Q: An asparagine on a beta strand stands out in this site, able to hydrogen-bond through both backbone and side chain. It belongs to the target, a thioesterase domain-containing protein from Alphaproteobacteria, and the binder is a nanobody.

Target sequence: MPSWGNILKRIEKGEMEKAPPHVTALNLYAGKLTVLEPGRIRYDWPVDPAYMNPVAVFGGYLATLADQTCSFALMTMLKDDQNFTTVDLQMHFFRPVTEGVLACEGHVLNVSKTQAYVEAVFTNGDGKLALKARAVERIIPA

Starting nanobody: QVQLVETGGGLVQPGGSLRLSCTASGFDFDYYLMTWYRQAPGKQRELVAVINSDGDYSNYTDSVRGRFTISRDNTKNMVYLQMNSLKPEDTAVYYCNVPPHDSWGQGTQVTVSS

The predicted pose of the binder on its target:
């Protein structure tokens, strides 16, 4: 059974030796967990030009970061005998992301035995809102 | 408009107990988890405890686990923090809150001193 708290603490320390393949393939180890609390996380992601189109960081990659941010927030609330899968992820983009460090904040709005509602809010380095995401997660036996 | 009113703080000796109360209004209280935070002088605000909307799931920061108990009464739109075995390091202003944590009450002062 996964120990979500132990997994998150390893991620916070940058211990990625046995990360799932998608973490490496999508360069998700590049950011840093700077807040780790029950129901609330912050992940600081340094903007990587490799993921930019001619205008800004590709929106699909920002959605990948939002999915991860919501997942990390939910993991802080799960028991060791629970797993989860995303059944809805909605994105609203307000400003381009082009440089600096993106503050990716995740908040669990509520959690029940079978569902969780999670929000991600991304803020650019200048303090301005870049995007919001809402996720619905189905909680299943581990 | 979200309104959060904390009460129940006070001066207590080490080893003592206090029960904090939070009255919440301006949102659909029954749909959201609720949290307690605290802020000591010169420190950042930190999470203390969280309870889900149904009251059947709760969690605590390590420094208070086993000493503090969060609870809620959805019929009164209230959340509580029972604080036992209080220590000087628990001295802080205590705040209740609701996601996404944008609105704050005035808090209630807890002072643990001989």
């Amino acid at each position: 059974m996964p120990s979500w708290g132990n997994i998150l603490k390893r991620i916070e320390k940058g211990e990625m030796e046995k990360a799932p393949p998608h973490v490496t393939a999508l360069n998700l180890y590049a950011g840093k967990l700077t807040v780790l609390e029950p129901g609330r996380i912050r992940y600081d992601w340094p903007v990587d030009p490799a993921y930019m189109n001619p205008v800004a960081v590709f929106g699909g990659y920002l959605a990948t970061l939002a999915d991860q941010t919501c997942s990390f927030a939910l993991m802080t609330m799960l028991k060791d005998d629970q797993n989860f899968t995303t059944v809805d992820l909605q994105m609203h983009f307000f400003r381009p992301v082009t440089e600096g460090v993106l503050a990716c904040e995740g908040h669990v709005l509520n959690v029940s035995k079978t569902q969780a509602y999670v929000e991600a809010v991304f803020t650019n380095g200048d303090g301005k809102l870049a995007l919001k995401a809402r996720a619905v997660e189905r909680i299943i036996p581990a | 408009q979200v309104q959060l009113v904390e009460t129940g703080g006070g001066l207590v000796q080490p080893g003592g107990s206090l029960r904090l109360s939070c009255t919440a209004s301006g949102f659909d209280f029954d749909y959201y988890l609720m949290t307690w935070y605290r802020q000591a002088p010169g420190k950042q605000r930190e999470l203390v405890a969280v309870i889900n909307s149904d009251g059947d799931y709760s969690n605590y920061t390590d420094s208070v686990r086993g000493r503090f108990t969060i609870s809620r009464d959805n019929t009164k739109n209230m959340v509580y923090l029972q604080m036992n075995s209080l220590k000087p390091e628990d001295t802080a202003v205590y705040y209740c809150n609701v996601p996404p944590h944008d609105s704050w009450g005035q808090g209630t002062q807890v002072t643990v001193s001989s």

How do they meet?

A: The structures and every verdict on binding are computed, not measured. Numbering is sequential along each chain, with no antibody scheme. The asparagine is target N110, which hydrogen-bonds with binder Y31 and S53. CDR1 lies along that strand, CDR2 reaches target V111 and the helix residue M77, CDR3 meets target R40, H107 and L109, and framework L47 rests on target E37 and P38.

Q: Each step is compared with the best design so far. Consider P100A/H101D in CDR3. Does it raise, lower or preserve binding?

A: It is predicted to lower it, and the variant has no reliable pose. Binder P100 grazed target H107 and E119, while H101 packed against target R40 and H107. A looser loop or a new negative charge near target E119 could be responsible.

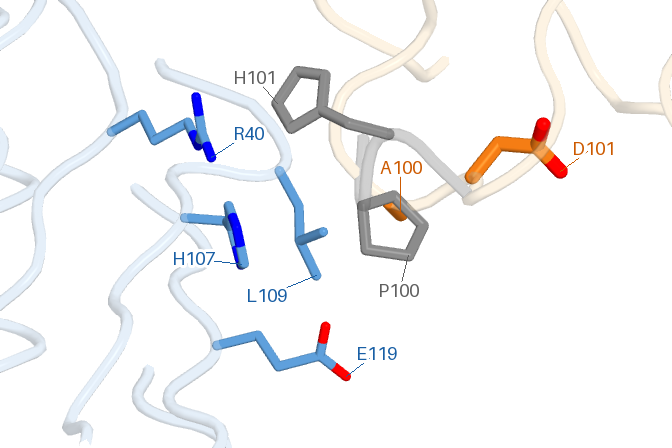
P100A/H101D overlaid on the earlier pose near R40, H107 and E119, with old side chains gray, new ones orange and target residues blue. Here and below, any dashes link polar atoms that lie close in one sampled model; the text counts only contacts that most of the models share.

Q: Is L33F/Y57F predicted to be the better binder?

A: No, far worse, with no trustworthy placement. In CDR1, L33 packed on target V108 and L109 and made a backbone-to-backbone hydrogen bond with L109. In CDR2, Y57 lay against target M77 and K79 and bonded to the M77 backbone. A ring at 33 may crowd the strand pairing, though Y57 loses its hydroxyl at the same time.

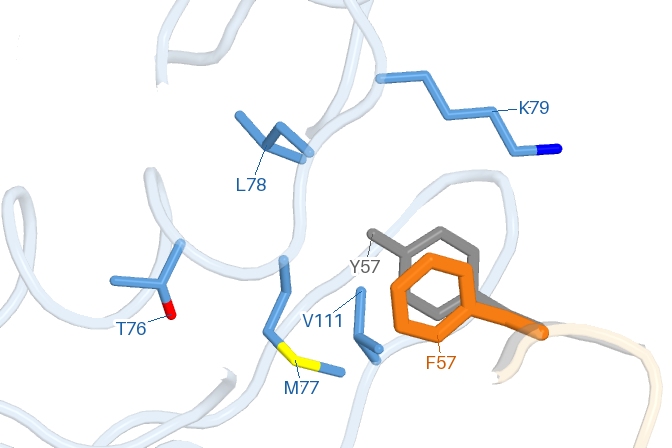
Y57F overlaid on the earlier pose, beside target M77 and K79.

Q: Would Y32F in CDR1 likely compromise the hold?

A: Yes, the hold is predicted to weaken, and the pose becomes uncertain. Y32 only brushed target L109 and N110, so its contacts do not explain why removing one hydroxyl matters.

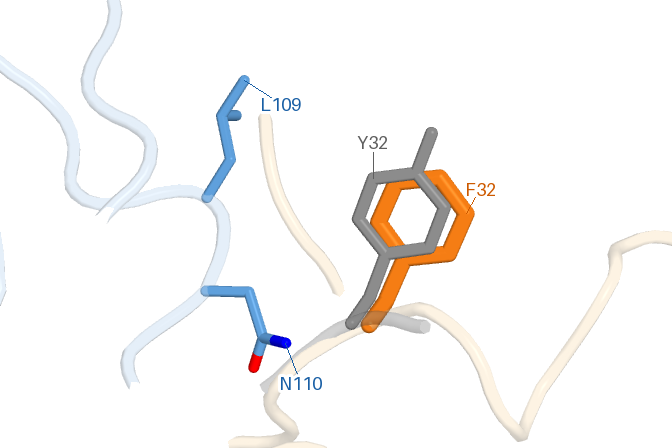
Y32F beside target L109 and N110.

Q: Would S53G in CDR2 tighten or loosen the grip?

A: Tighten it, by prediction, so it is carried forward. Serine bonded to target N110 through both backbone and side chain. Glycine keeps only the backbone bond, and binder Y57 also loses its bond to target M77. Since the design improves despite these losses, glycine may let the loop settle more comfortably against N110.

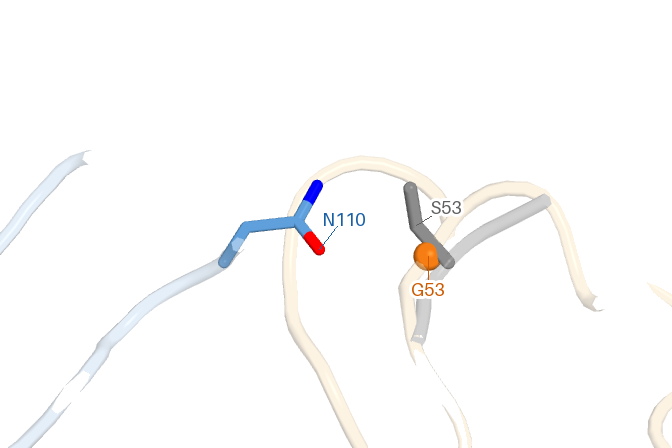
S53G next to target N110.

Q: Does Y32I/P99G outperform the best design so far?

A: No, it is predicted to fall far short, and no dependable pose emerges. Binder Y32 and CDR3 residue P99 both packed on target L109. Trading the aromatic ring for a branched chain and the rigid proline for glycine plausibly dismantles the cover over that leucine.

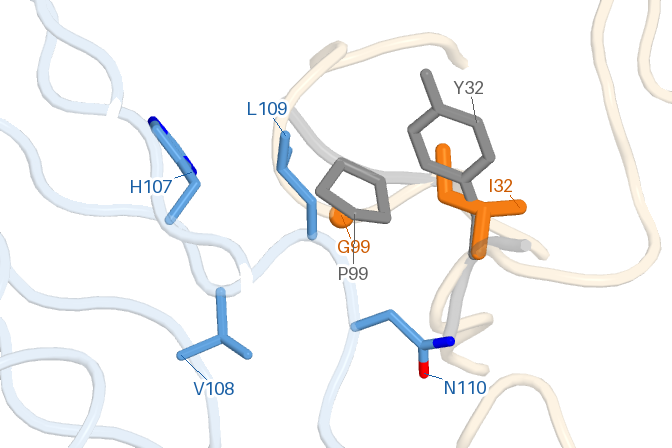
Y32I/P99G overlaid on the earlier pose, around target L109.

Q: Would ordering L33R/G53L give me a better binder?

A: No, expect a much worse one, without a credible docking. Binder L33 paired with the target strand at L109, and G53 bonded to target N110. Arginine brings charge to a nonpolar contact and leucine adds bulk at a close backbone approach, so either could be at fault.

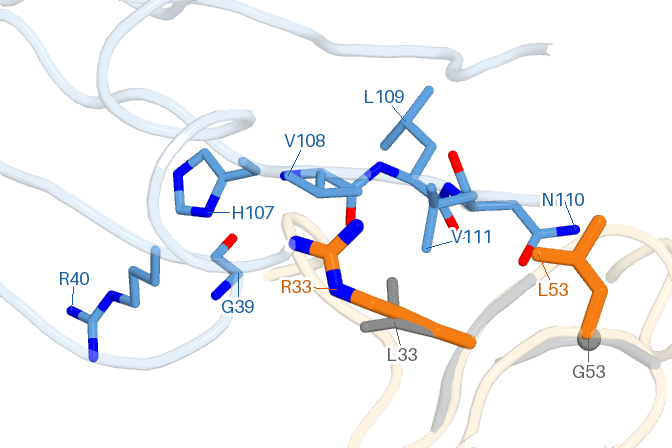
L33R/G53L overlaid on the earlier pose, along target V108 to V111.

Q: Consider G53D alone. What happens to binding?

A: It is predicted to drop sharply. Glycine's backbone bond to target N110 gives way to an unresolved pose. This single substitution suggests that position 53 has little room for a larger side chain, or little tolerance for charge.

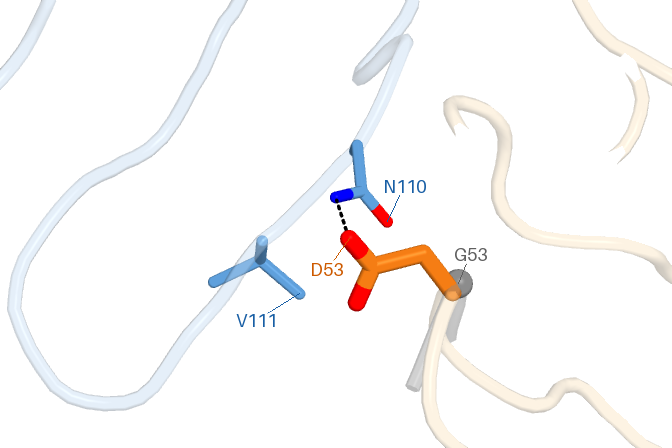
G53D near target N110 and V111.

Q: Is D30G/Y57G predicted to bind better?

A: No, worse. Position 30 in CDR1 skims target N110 both before and after. G57 gives up the tyrosine's packing on target M77 and K79 and makes no lasting contact, while framework Y37 gains packing on target E37. The bare position 57 is the likelier cause, although it is not tested alone.

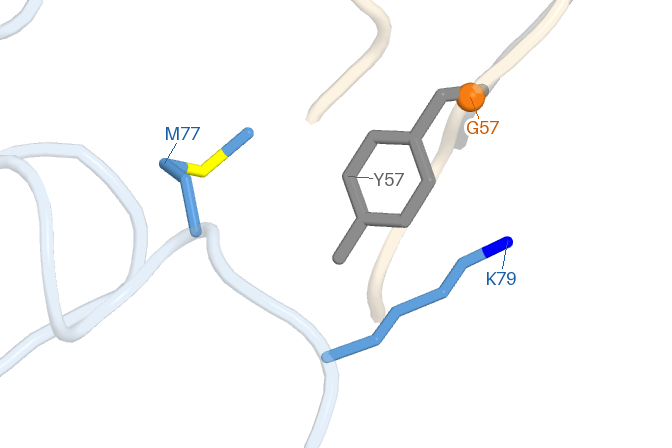
Y57G opposite target M77 and K79.

Q: Would Y31L/Y32A compromise the hold?

A: Yes, severely in the prediction, leaving no convincing complex. Binder Y31 bonded to target N110 through its backbone, and Y32 packed on target L109. Leucine could make the same backbone bond, so the two rings may help shape CDR1 as well as cover the target.

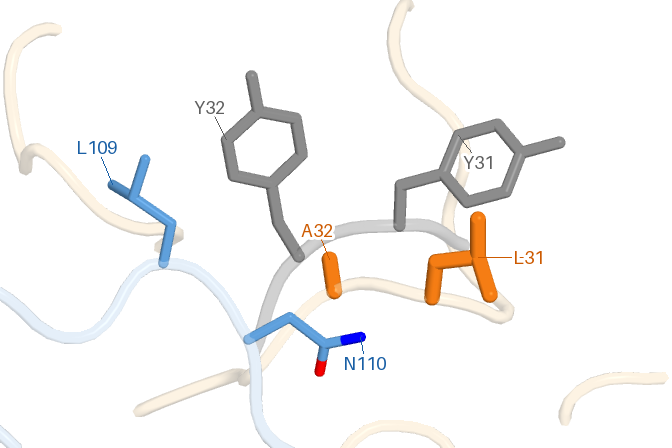
Y31L/Y32A beside target L109 and N110.

Q: Would D30V/G53T tighten or loosen the grip?

A: Loosen it greatly, according to the model, which cannot place the variant with confidence. Binder D30 hardly met target N110, whereas G53 hydrogen-bonded to it. Threonine fits the picture of a cramped position 53, but the valine may contribute.

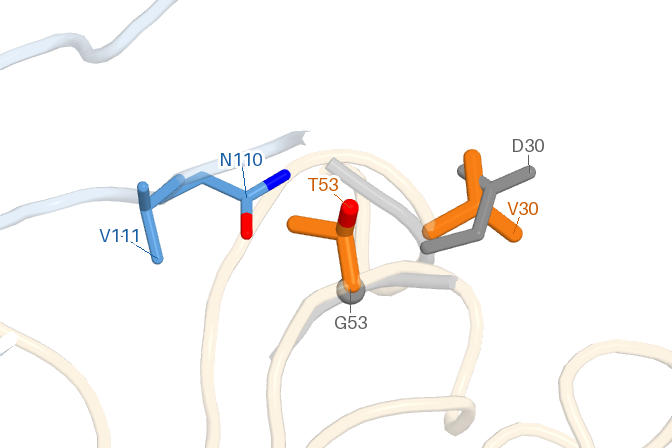
D30V/G53T overlaid on the earlier pose, near target N110 and V111.

Q: Does D30S/Y31F outperform the best design so far?

A: Yes, it is predicted to, and both substitutions are kept. S30 loses the aspartate's faint contact with target N110. F31 retains the backbone bond to N110 and now packs on target N110 and Y117, while binder Y37 gains packing on target E37. Without a hydroxyl to accommodate, the ring may sit closer, though S30 could share the credit.

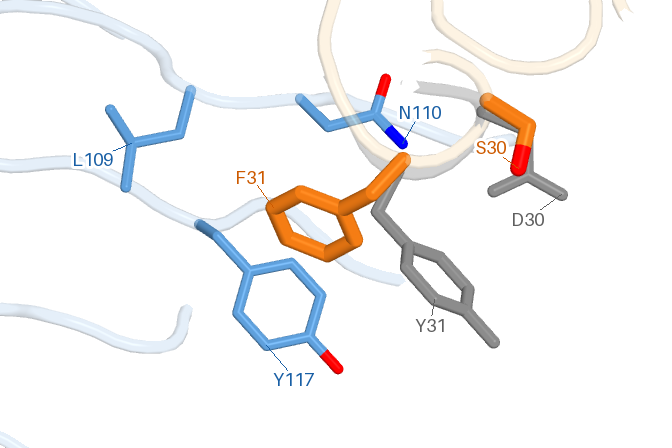
D30S/Y31F with target L109, N110 and Y117.

Q: Would ordering N52L/P99Q give me a better binder?

A: No, a far worse one is predicted, with no settled pose. In CDR2, N52 hydrogen-bonded to the backbone of target V111, which a leucine side chain cannot do. P99 packed on target V108 and L109, a nonpolar patch that probably suits proline better than glutamine. Their effects cannot be separated.

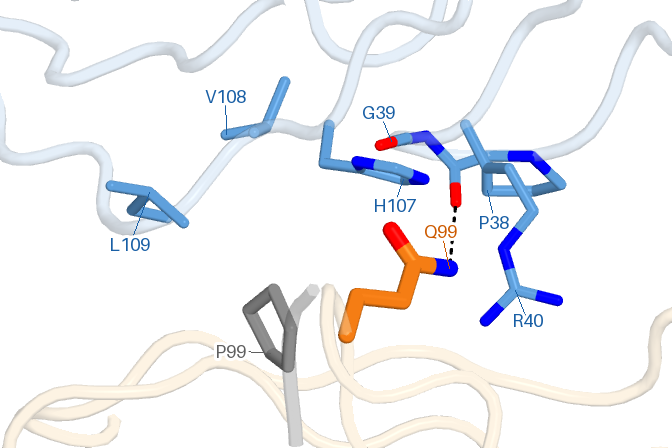
P99Q near target V108 and L109.

Q: Consider F31Y/D56S. Does it raise, lower or preserve binding?

A: It lowers predicted binding. Y31 keeps the backbone bond to target N110 but loses the packing on N110 and Y117. In CDR2, D56 just reached target K113, and serine has no steady contact. The packing thus follows phenylalanine in both directions, although a lost attraction to the lysine may also count.

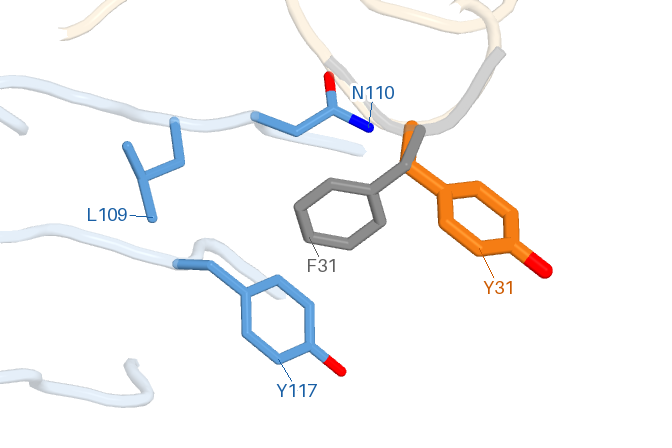
F31Y with target L109, N110 and Y117.

Q: Is F31I/H101L predicted to be the better binder?

A: No, far worse, and its placement is unreliable. Binder F31 lay on target N110 and Y117, and H101 on target R40 and H107. Branched isoleucine may be a poor stand-in for a flat ring, but the leucine in CDR3 clouds that reading.

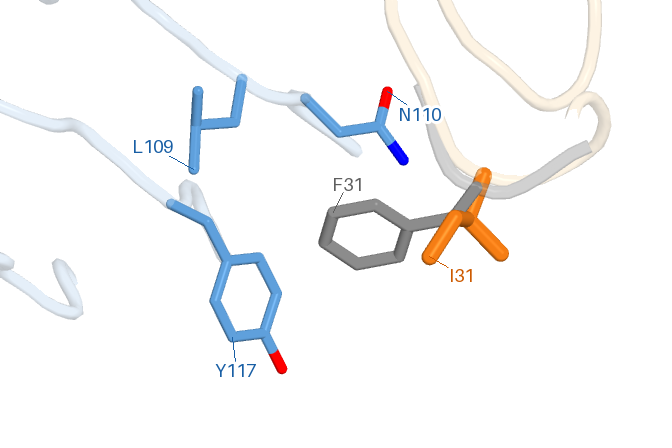
F31I overlaid on the earlier pose, near target N110 and Y117.

Q: Would Y57I/N59V in CDR2 compromise the hold?

A: Unlikely; the hold is predicted to tighten, and both are carried forward. Position 57 shifts from target M77 and K79 to packing on target S112. V59 packs on target P38 and M77, where asparagine merely grazed P38, and binder H101 gains a hydrogen bond to target H107. Valine plausibly suits that nonpolar pair and takes over the cover of M77, though neither substitution is isolated.

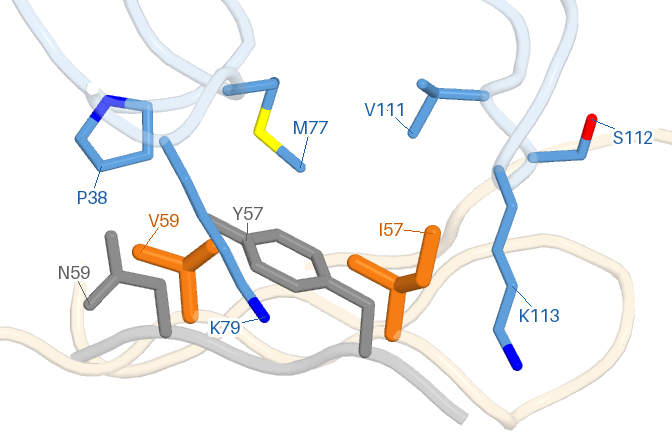
Y57I/N59V among target P38, M77, K79 and S112.

Q: Would P100G/H101S tighten or loosen the grip?

A: Neither, by prediction, so the best design so far stays. Binder P100 packed on target H107, which glycine scarcely reaches. Serine loses the histidine's packing on target R40 and H107 and its hydrogen bond to H107. Those contacts appear dispensable here, so their loss alone may not explain the earlier setbacks involving H101.

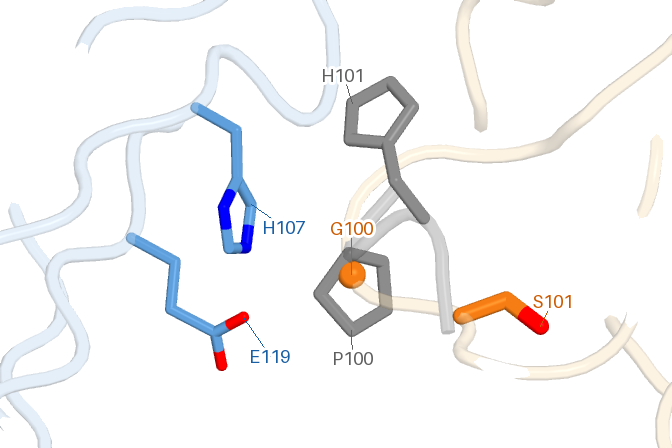
P100G/H101S near target H107 and E119, with the earlier binder overlaid on the new pose.

Q: Which design is best overall?

A: The one carrying D30S/Y31F/S53G/Y57I/N59V. It has a confidently modelled interface and is predicted to bind far better than the start.

Its sequence: QVQLVETGGGLVQPGGSLRLSCTASGFDFSFYLMTWYRQAPGKQRELVAVINGDGDISVYTDSVRGRFTISRDNTKNMVYLQMNSLKPEDTAVYYCNVPPHDSWGQGTQVTVSS

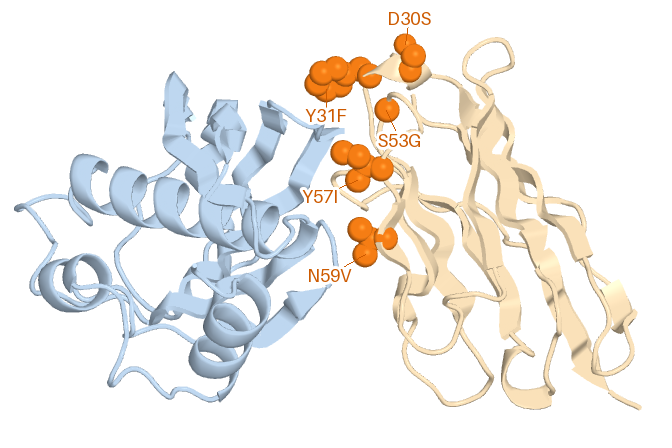
The final complex, with the target pale blue, the binder pale orange and side chains that differ from the start as orange spheres.

Q: What does this target want from a binder?

A: The predictions favor a close fit along the target strand from V108 to V111. Binder positions 31 and 53 make backbone bonds to N110, L33 pairs with the L109 backbone, and N52 bonds to the V111 backbone. Around these, they favor phenylalanine at 31 against target N110 and Y117, tyrosine at 32 and proline at 99 over target L109, and glycine at 53.

They also favor nonpolar cover for target P38 and M77, supplied among binder L33, L47, V50 and V59, with I57 on target S112 and framework Y37 bonding to target E37. Binder positions 100 and 101 look less demanding, accepting glycine and serine together, though not alanine and aspartate.

The clearest things to avoid are aspartate at 53 and phenylalanine at 32, each predicted to hurt on its own. Paired substitutions also warn, less directly, against other bulk at 53, losing the ring at 31, a larger or charged residue at 33, an empty position 57, and replacing N52 or P99.